# Mutating a minibinder against a bacterial Pathogenicity locus protein

The target is the bacterial protein named Pathogenicity locus, or possibly one domain of it.

Target sequence: MSKPVKHPLTIIPGVGKSIAQDLIHIGIHQVSDLSDKNPEELYQISNKYAGVIQDRCLLYVFRCAVYFAQTTQPQPELLKWWNWKD

Starting binder sequence: SKAAIRKRNKAIVRAMLEELLDKGAHDAVVEAARRLGLRALVDSGQPKEGESDEARKASMLEMFEGMANADSPSIMNMLLRILRLAKEVAAAR

Predicted structure:
């Protein structure tokens, strides 16, 4: 198969090219891989990979992404990653 | 009151962002977010396939207003930094 221009994970709200690459680097290759993940742990792993404490909004994206992966009929307001702030 | 501060913050952010987007500075806003390390905004601010400038503007306004609605001075400061930098980026292009 030809390599896609778009990352498979970009169907997740708030996840574009940059965050999709980050997820792949930390072992997430498809949406279902997120179903049993702890978003706080994903954020900590991502920070370790980046070598810096990243903006906390990335954690909100991970919370939204795990919800998206777990939910067959997600609520539209919960697909807005800024609604997952502390 | 905290509710009044949040309403004022949303109005400020909306006004600054709308001015930029009415001038077609969508990519400058995304580039400013990239330079300041707000990856969520970078990814969410990209144009979607077939998305009009008006739809992209509406989406970005909703996102920025939602973030400004947070009871967080640090988020508000970051939004203002992005918007100020976006003006510089747009002017340089």
């Amino acid at each position: 198969m030809s390599k896609p221009v778009k990352h498979p994970l970009t169907i997740i709200p708030g996840v574009g090219k940059s965050i999709a690459q980050d997820l792949i680097h930390i072992g997430i290759h498809q949406v279902s891989d997120l179903s049993d993940k702890n978003p706080e742990e994903l954020y900590q792993i991502s920070n370790k990979y980046a070598g810096v404490i990243q903006d906390r909004c990335l954690l909100y994206v991970f919370r939204c992404a795990v919800y998206f992966a777990q939910t067959t009929q997600p609520q539209p307001e919960l697909l807005k990653w800024w609604n997952w702030k502390d | 009151s905290k509710a009044a501060i949040r309403k004022r913050n949303k109005a400020i952010v909306r006004a600054m962002l709308e001015e930029l987007l009415d001038k077609g500075a969508h990519d400058a806003v995304v580039e400013a977010a990239r330079r300041l390390g707000l990856r969520a905004l970078v990814d969410s601010g990209q144009p979607k396939e077939g998305e009009s400038d008006e739809a992209r503007k509406a989406s970005m306004l909703e996102m920025f207003e939602g973030m400004a609605n947070a009871d967080s001075p640090s988020i508000m400061n970051m939004l203002l930094r992005i918007l100020r930098l976006a003006k510089e980026v747009a002017a340089a292009r």

All structures and binding outcomes here are computed predictions, not measurements.

## Trial 1: M67F

Rank M67F against the starting design: which is predicted to bind more strongly?

Prediction: The starting design does. In binder helix 4, M67 rests against target W81 and W82. Phenylalanine also reaches target C57, Y60 and K85, while binder L41 and S44 settle against target W81 and binder L38 leaves target C57. Wider contact need not mean a better fit: flexible methionine may suit this surface better than a rigid ring.

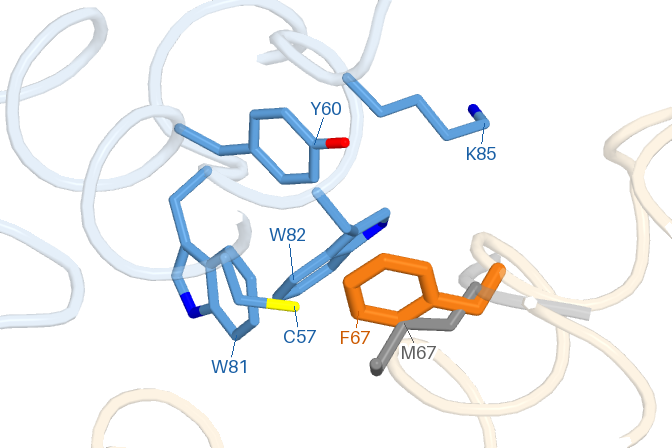
M67F with target C57, Y60, W81, W82 and K85, showing the old side chain in gray, the new one in orange and target residues in blue. Each close-up shows one of several predicted models, with close polar atoms joined by dashes; some don't hold up in repeat predictions, and the text doesn't count them.

## Trial 2: R39K, A40L and M63G

Judge the variant with R39K, A40L and M63G: does predicted binding drop?

Prediction: Yes, it drops sharply. Binder K39 keeps the salt bridge to target D22 but loses the hydrogen bonds to S18. Binder L40 reaches further across the target, while G63 gives up nearly all contact with target W81 and W82. The binder shifts, and its S44 no longer hydrogen-bonds to target W81. No single mutation can be blamed from this trial.

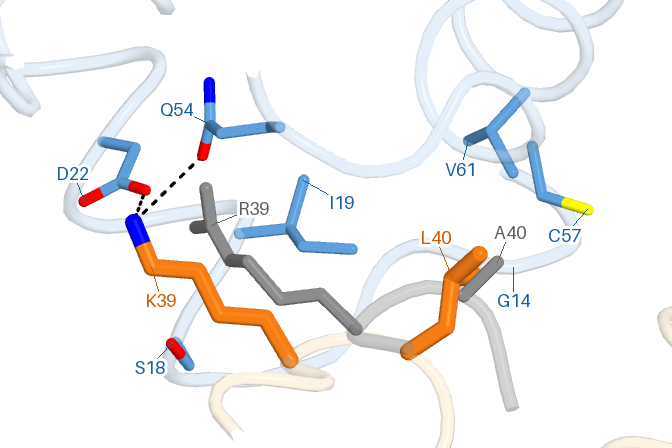
R39K and A40L with target S18, I19, D22, Q54, C57 and V61.

## Trial 3: E49W

What happens to predicted binding when the binder carries E49W?

Prediction: It probably stays level. Binder E49 lies in a loop and only grazes target K6. Tryptophan lies against target M1, S2 and K3, but chain ends are often mobile, which may make this contact worth little. The mutation is not kept.

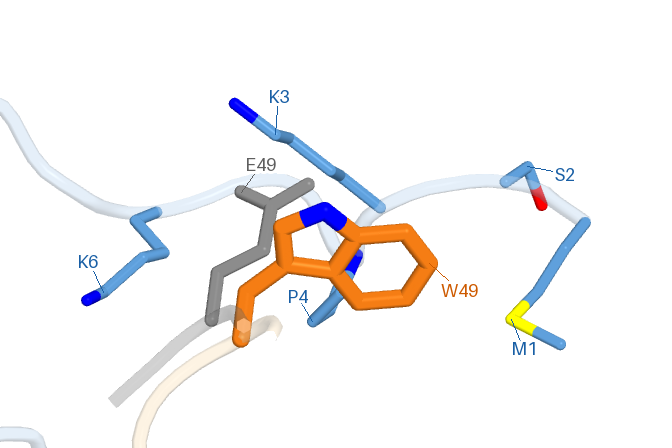
E49W with target M1, S2, K3, P4 and K6.

## Trial 4: A40L

Claim: the A40L variant and the starting design have about equal predicted binding. True or false?

Prediction: False; the variant is expected to bind far worse. In binder helix 3, A40 nestles against target C57 and W81. Leucine adds target V61, but neighboring binder L38 loses target D55 and C57. The site seems to have room only for a small side chain, which could also account for much of the loss in trial 2.

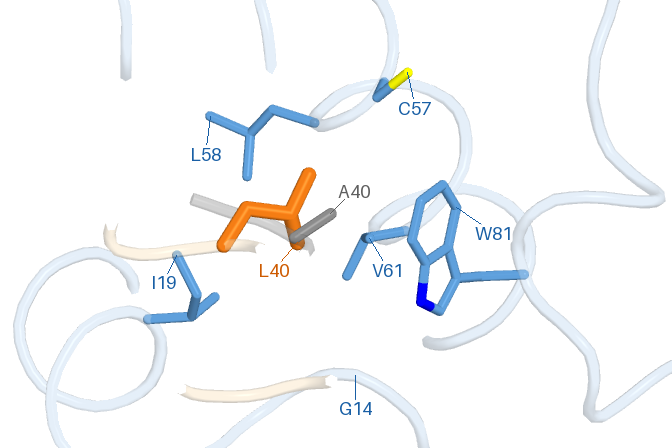
A40L with target C57, V61, W81 and nearby residues.

## Trial 5: M67W

Is it true that M67W would leave predicted binding unaffected?

Prediction: No, binding would drop. Binder W67 keeps target W81 and gains C57 but loses W82. As with phenylalanine, binder L41 meets target W81 and binder L38 leaves target C57. Both aromatic replacements fare worse, supporting the idea that this position prefers a slimmer, adaptable chain.

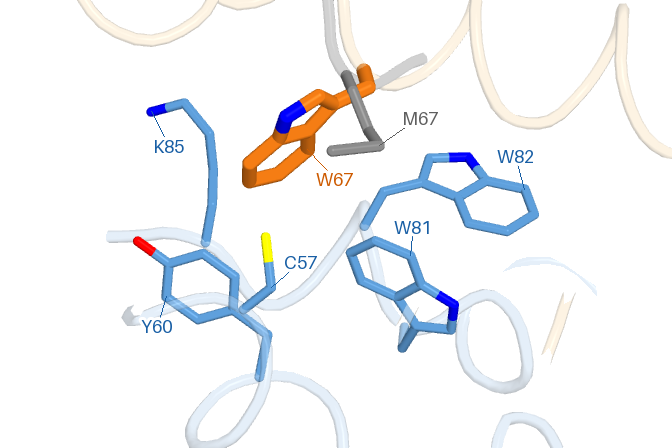
M67W with target C57, Y60, W81, W82 and K85.

## Trial 6: R39H, A40I and E62F

Rank the variant with R39H, A40I and E62F against the starting design: which has the stronger modelled binding?

Prediction: The starting design, by far. The variant cannot be placed reliably on the target, so its contacts are unknown. Plausibly, the binder loses its salt bridges to target D22 (from R39) and K80 (from E62), while isoleucine crowds the space that alanine occupied.

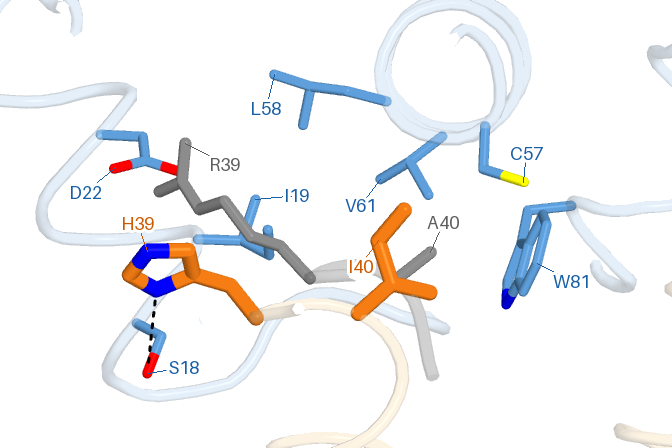
R39H and A40I with target S18, I19, D22, C57 and W81.

## Trial 7: S44L

Judge the S44L variant: does computed binding drop?

Prediction: Yes, it drops steeply. In binder helix 3, S44 hydrogen-bonds to target W81. Leucine has no hydroxyl and touches target G14 instead, while binder A40 loses target C57. Both the missing bond and the added bulk probably matter.

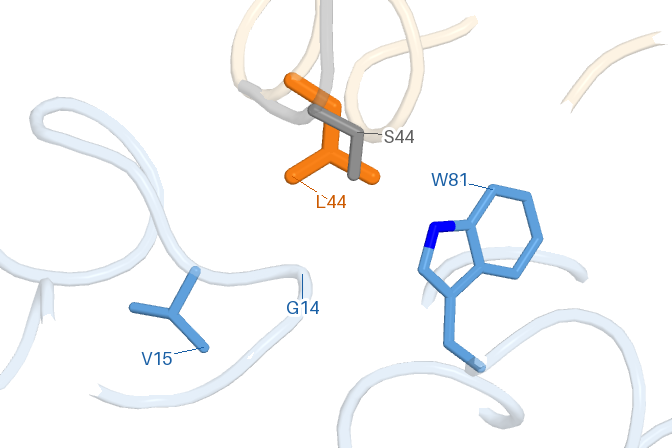
S44L with target G14, V15 and W81.

## Trial 8: D43T and S44L

What happens to predicted binding when the binder carries D43T and S44L?

Prediction: It probably deteriorates severely, and no dependable bound arrangement emerges. Binder D43 ordinarily hydrogen-bonds to the backbone of target G16 and I19, at the start of a helix, where exposed amides welcome a negative charge. Neutral threonine may be a poor substitute, but S44L is already damaging alone, so the cost of D43T is unclear.

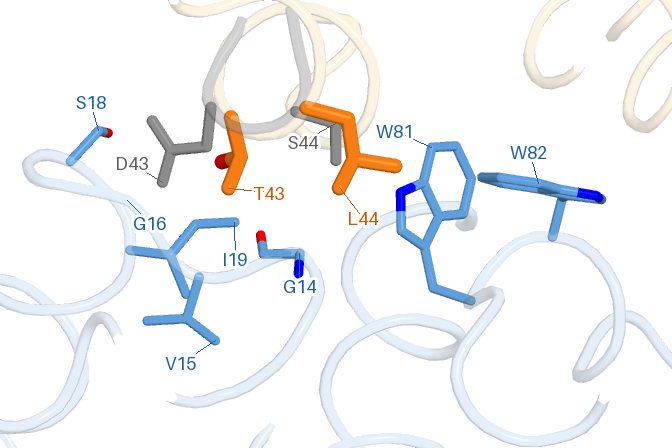
D43T and S44L laid onto the earlier design's pose, with target G14, G16, S18, I19 and W81.

## Trial 9: E49D and M63R

Claim: the variant with E49D and M63R matches the starting design in predicted binding. True or false?

Prediction: False; the variant is expected to bind far worse, and its placement is uncertain. Binder E49 hardly meets the target, whereas binder M63 lies against target W81 and W82. Putting a charge into that nonpolar contact is the likelier cause, though neither mutation is tested alone.

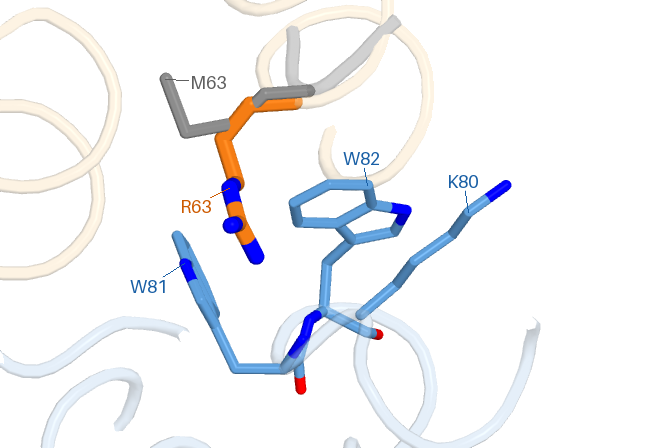
M63R laid onto the earlier design's pose, with target K80, W81 and W82.

## Trial 10: L38R and S44Y

Is it true that L38R with S44Y would leave modelled binding unaffected?

Prediction: No, binding would fall. In a binder loop, R38 forms a salt bridge with target D55 but lacks leucine's contact with target C57. Binder Y44 leans on target W81 and W82 without serine's hydrogen bond. Given trial 7, the change at position 44 may outweigh any benefit from the new charge pair.

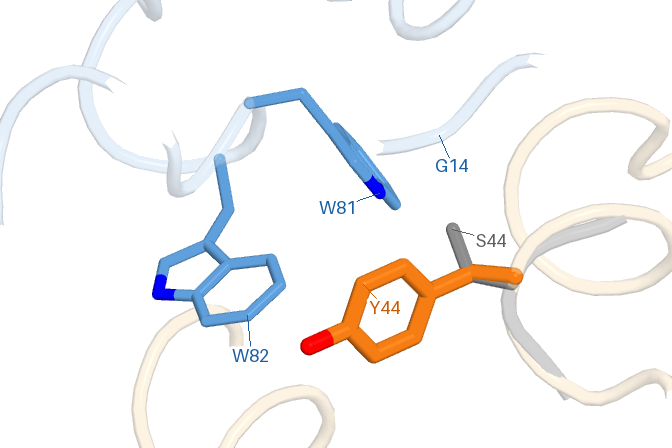
S44Y with target G14, W81 and W82.

## Trial 11: L38M

Rank L38M against the starting design: which is predicted to bind more strongly?

Prediction: Neither; they look equivalent. Binder M38 touches target D55 and C57 just as leucine does, consistent with a swap between nonpolar chains of similar size. The starting design remains the best design so far.

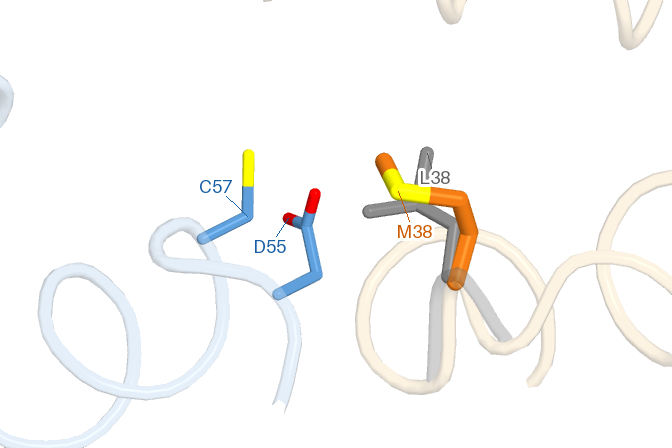
L38M with target D55 and C57.

## Trial 12: K10R and R39K

Judge the variant with K10R and R39K: does predicted binding drop?

Prediction: No, it climbs, and both mutations are carried forward. In binder helix 3, K39 retains the salt bridge to target D22 and the hydrogen bond to Q54, exchanging bonds to target S18 for contact with I19. Binder L41 also meets target W81. Position 10, in binder helix 1, has no lasting target contact before or after, so R39K is the likelier contributor, though it is not isolated.

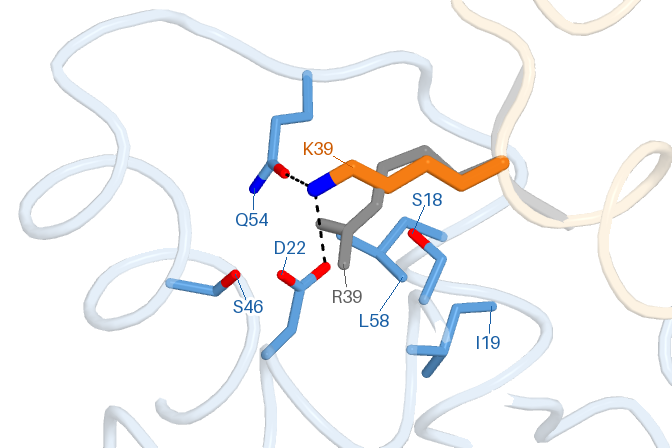
R39K with target S18, I19, D22 and Q54.

## Trial 13: L38N and M67E

What happens to computed binding when the best design so far carries L38N and M67E?

Prediction: It probably deteriorates greatly, leaving no trustworthy picture of the complex. Beforehand, binder L38 touches target D55 and binder M67 touches target W81. Burying glutamate's charge beside tryptophan is likely costly, but the share due to L38N is unknown.

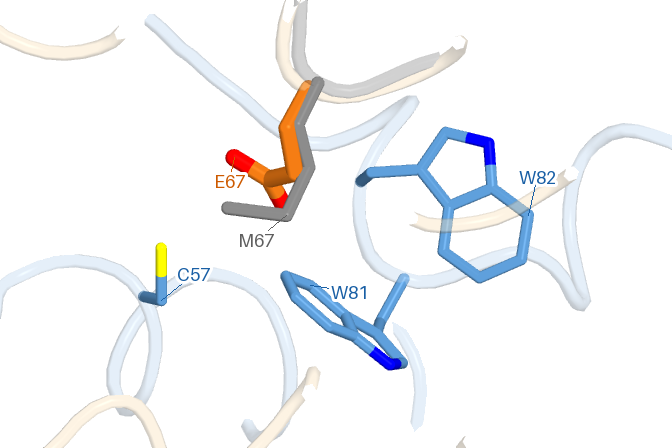
M67E laid onto the earlier design's pose, with target C57, W81 and W82.

## Trial 14: K39N, E62Y and M63F

Claim: the variant with K39N, E62Y and M63F and the best design so far are predicted to bind about equally. True or false?

Prediction: False; the variant comes out far worse, with no reliable placement. Neutral residues cannot keep the salt bridges from binder K39 and E62 to target D22 and K80, respectively. Binder F63 may also fit target W81 and W82 less well than methionine. These possible causes cannot be separated.

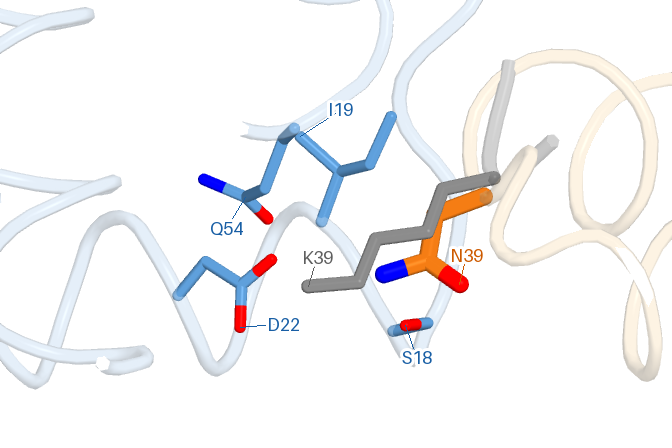
K39N with target S18, I19, D22 and Q54.

## Trial 15: S44F and E62Y

Is it true that S44F with E62Y would leave predicted binding unaffected?

Prediction: No, binding would drop heavily. Binder F44 loses the hydrogen bond to target W81 and finds no stable partner. In binder helix 4, Y62 still touches target W82, but a hydrogen bond replaces the salt bridge to target K80. Binder A40 and D43 lose packing against target C57 and I19, respectively, suggesting that helix 3 sits less snugly. A new backbone hydrogen bond from binder A70 to target K85 does not compensate.

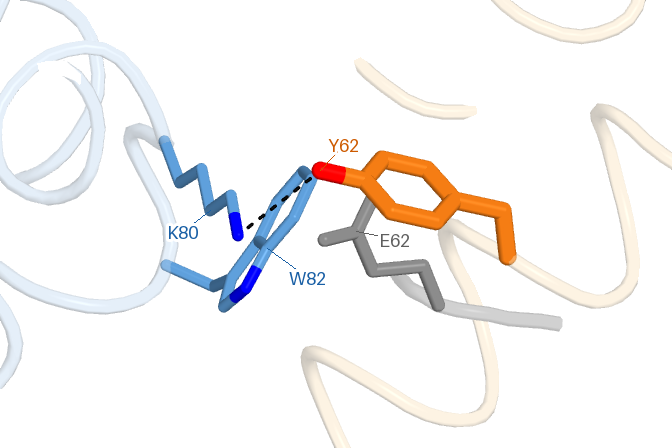
E62Y with target K80 and W82.

## Trial 16: L38K, E49P and N69D

Rank the variant with L38K, E49P and N69D against the best design so far: which has the stronger predicted binding?

Prediction: The variant appears stronger, and all three loop mutations are kept. Binder K38 adds a salt bridge to target D55, which leucine only touched. Binder D69 makes a backbone hydrogen bond to target K85, which asparagine merely brushed. Binder position 49 has no persistent target contact either way. The new polar contacts plausibly help, but no mutation can claim the credit alone.

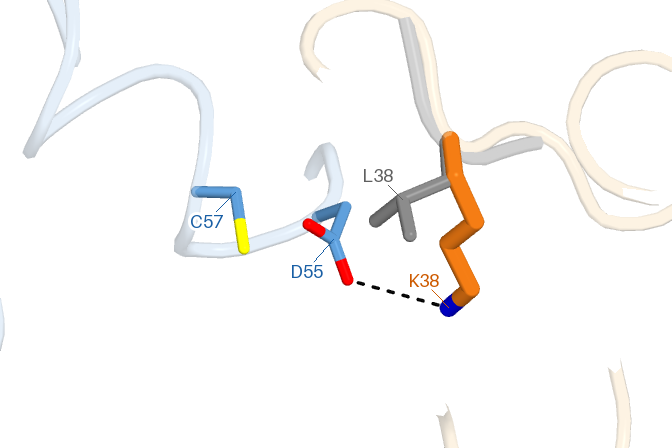
L38K with target D55 and C57.

## Trial 17: L41F

Judge L41F against the best design so far: does modelled binding drop?

Prediction: No, it rises, and the mutation is kept. In binder helix 3, both leucine and phenylalanine rest against target W81, but with F41, binder M67 also reaches target Y60 and K85. The larger ring may fill the space beside the tryptophan better and help position the methionine.

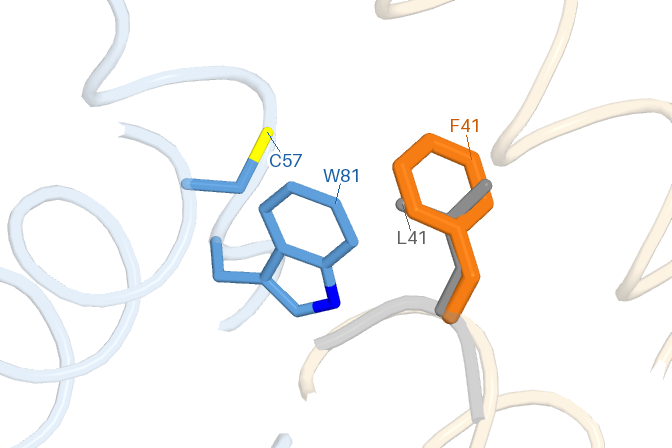
L41F with target C57 and W81.

## Trial 18: F41I and G66K

What happens to predicted binding when the best design so far carries F41I and G66K?

Prediction: It probably deteriorates sharply. Binder I41 scarcely reaches target W81. In binder helix 4, K66 lies against target W82 and K85 but loses glycine's backbone hydrogen bond to K85. Binder M67 loses its packing with that target lysine, binder D69 its hydrogen bond to it, and binder D43 its bond to the backbone of target S18. Poorer filling at 41 and added bulk and charge at 66 could both contribute.

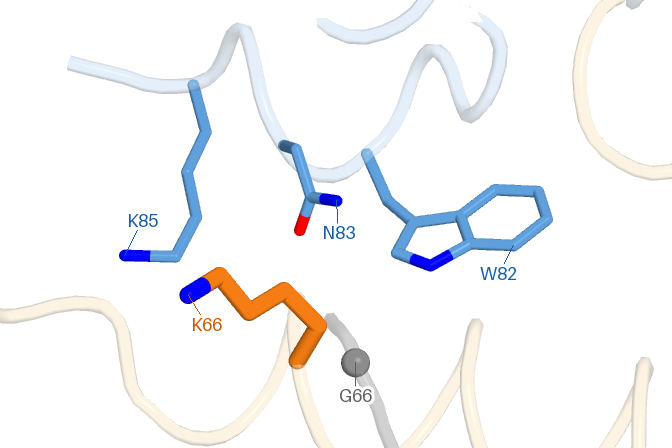
G66K with target W82, N83 and K85.

## The best design and what the target wants

The best design overall comes from trial 17 and carries K10R, L38K, R39K, L41F, E49P and N69D. It is predicted to bind far better than the starting design, and its interface is modelled with confidence.

Final sequence: SKAAIRKRNRAIVRAMLEELLDKGAHDAVVEAARRLGKKAFVDSGQPKPGESDEARKASMLEMFEGMADADSPSIMNMLLRILRLAKEVAAAR

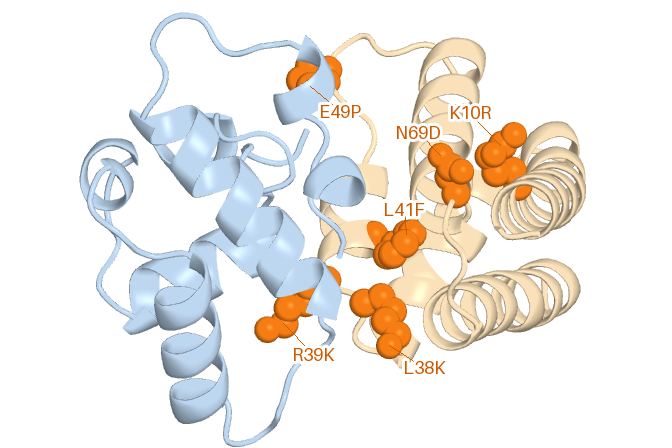
The final complex, with the target in pale blue, the binder in pale orange and side chains that differ from the start as orange spheres.

The predictions favor closely fitted nonpolar side chains around target W81, W82 and C57. On the binder, that means alanine at 40, phenylalanine at 41 and methionines at 63 and 67, with M78 also touching target C57. Beside them, a small serine at binder position 44 hydrogen-bonds to target W81.

Around this center, the predictions favor complementary charges: binder K38 with target D55, binder K39 with target D22, and binder E62 with target K80. Binder D43 bonds to the backbone of target G16, S18 and I19, while the backbone of binder G66 and D69 holds target K85. These preferences, like that for M63, rest on contacts and combined mutations, so they are less certain.

The predictions most clearly disfavor leucine at binder positions 40 and 44 and aromatic rings at 67. Combined mutations also caution against charges at 63 or 67, a bulky residue at 66, and removing the salt bridges. Reaching for the target's N-terminus from binder position 49 brings no predicted gain.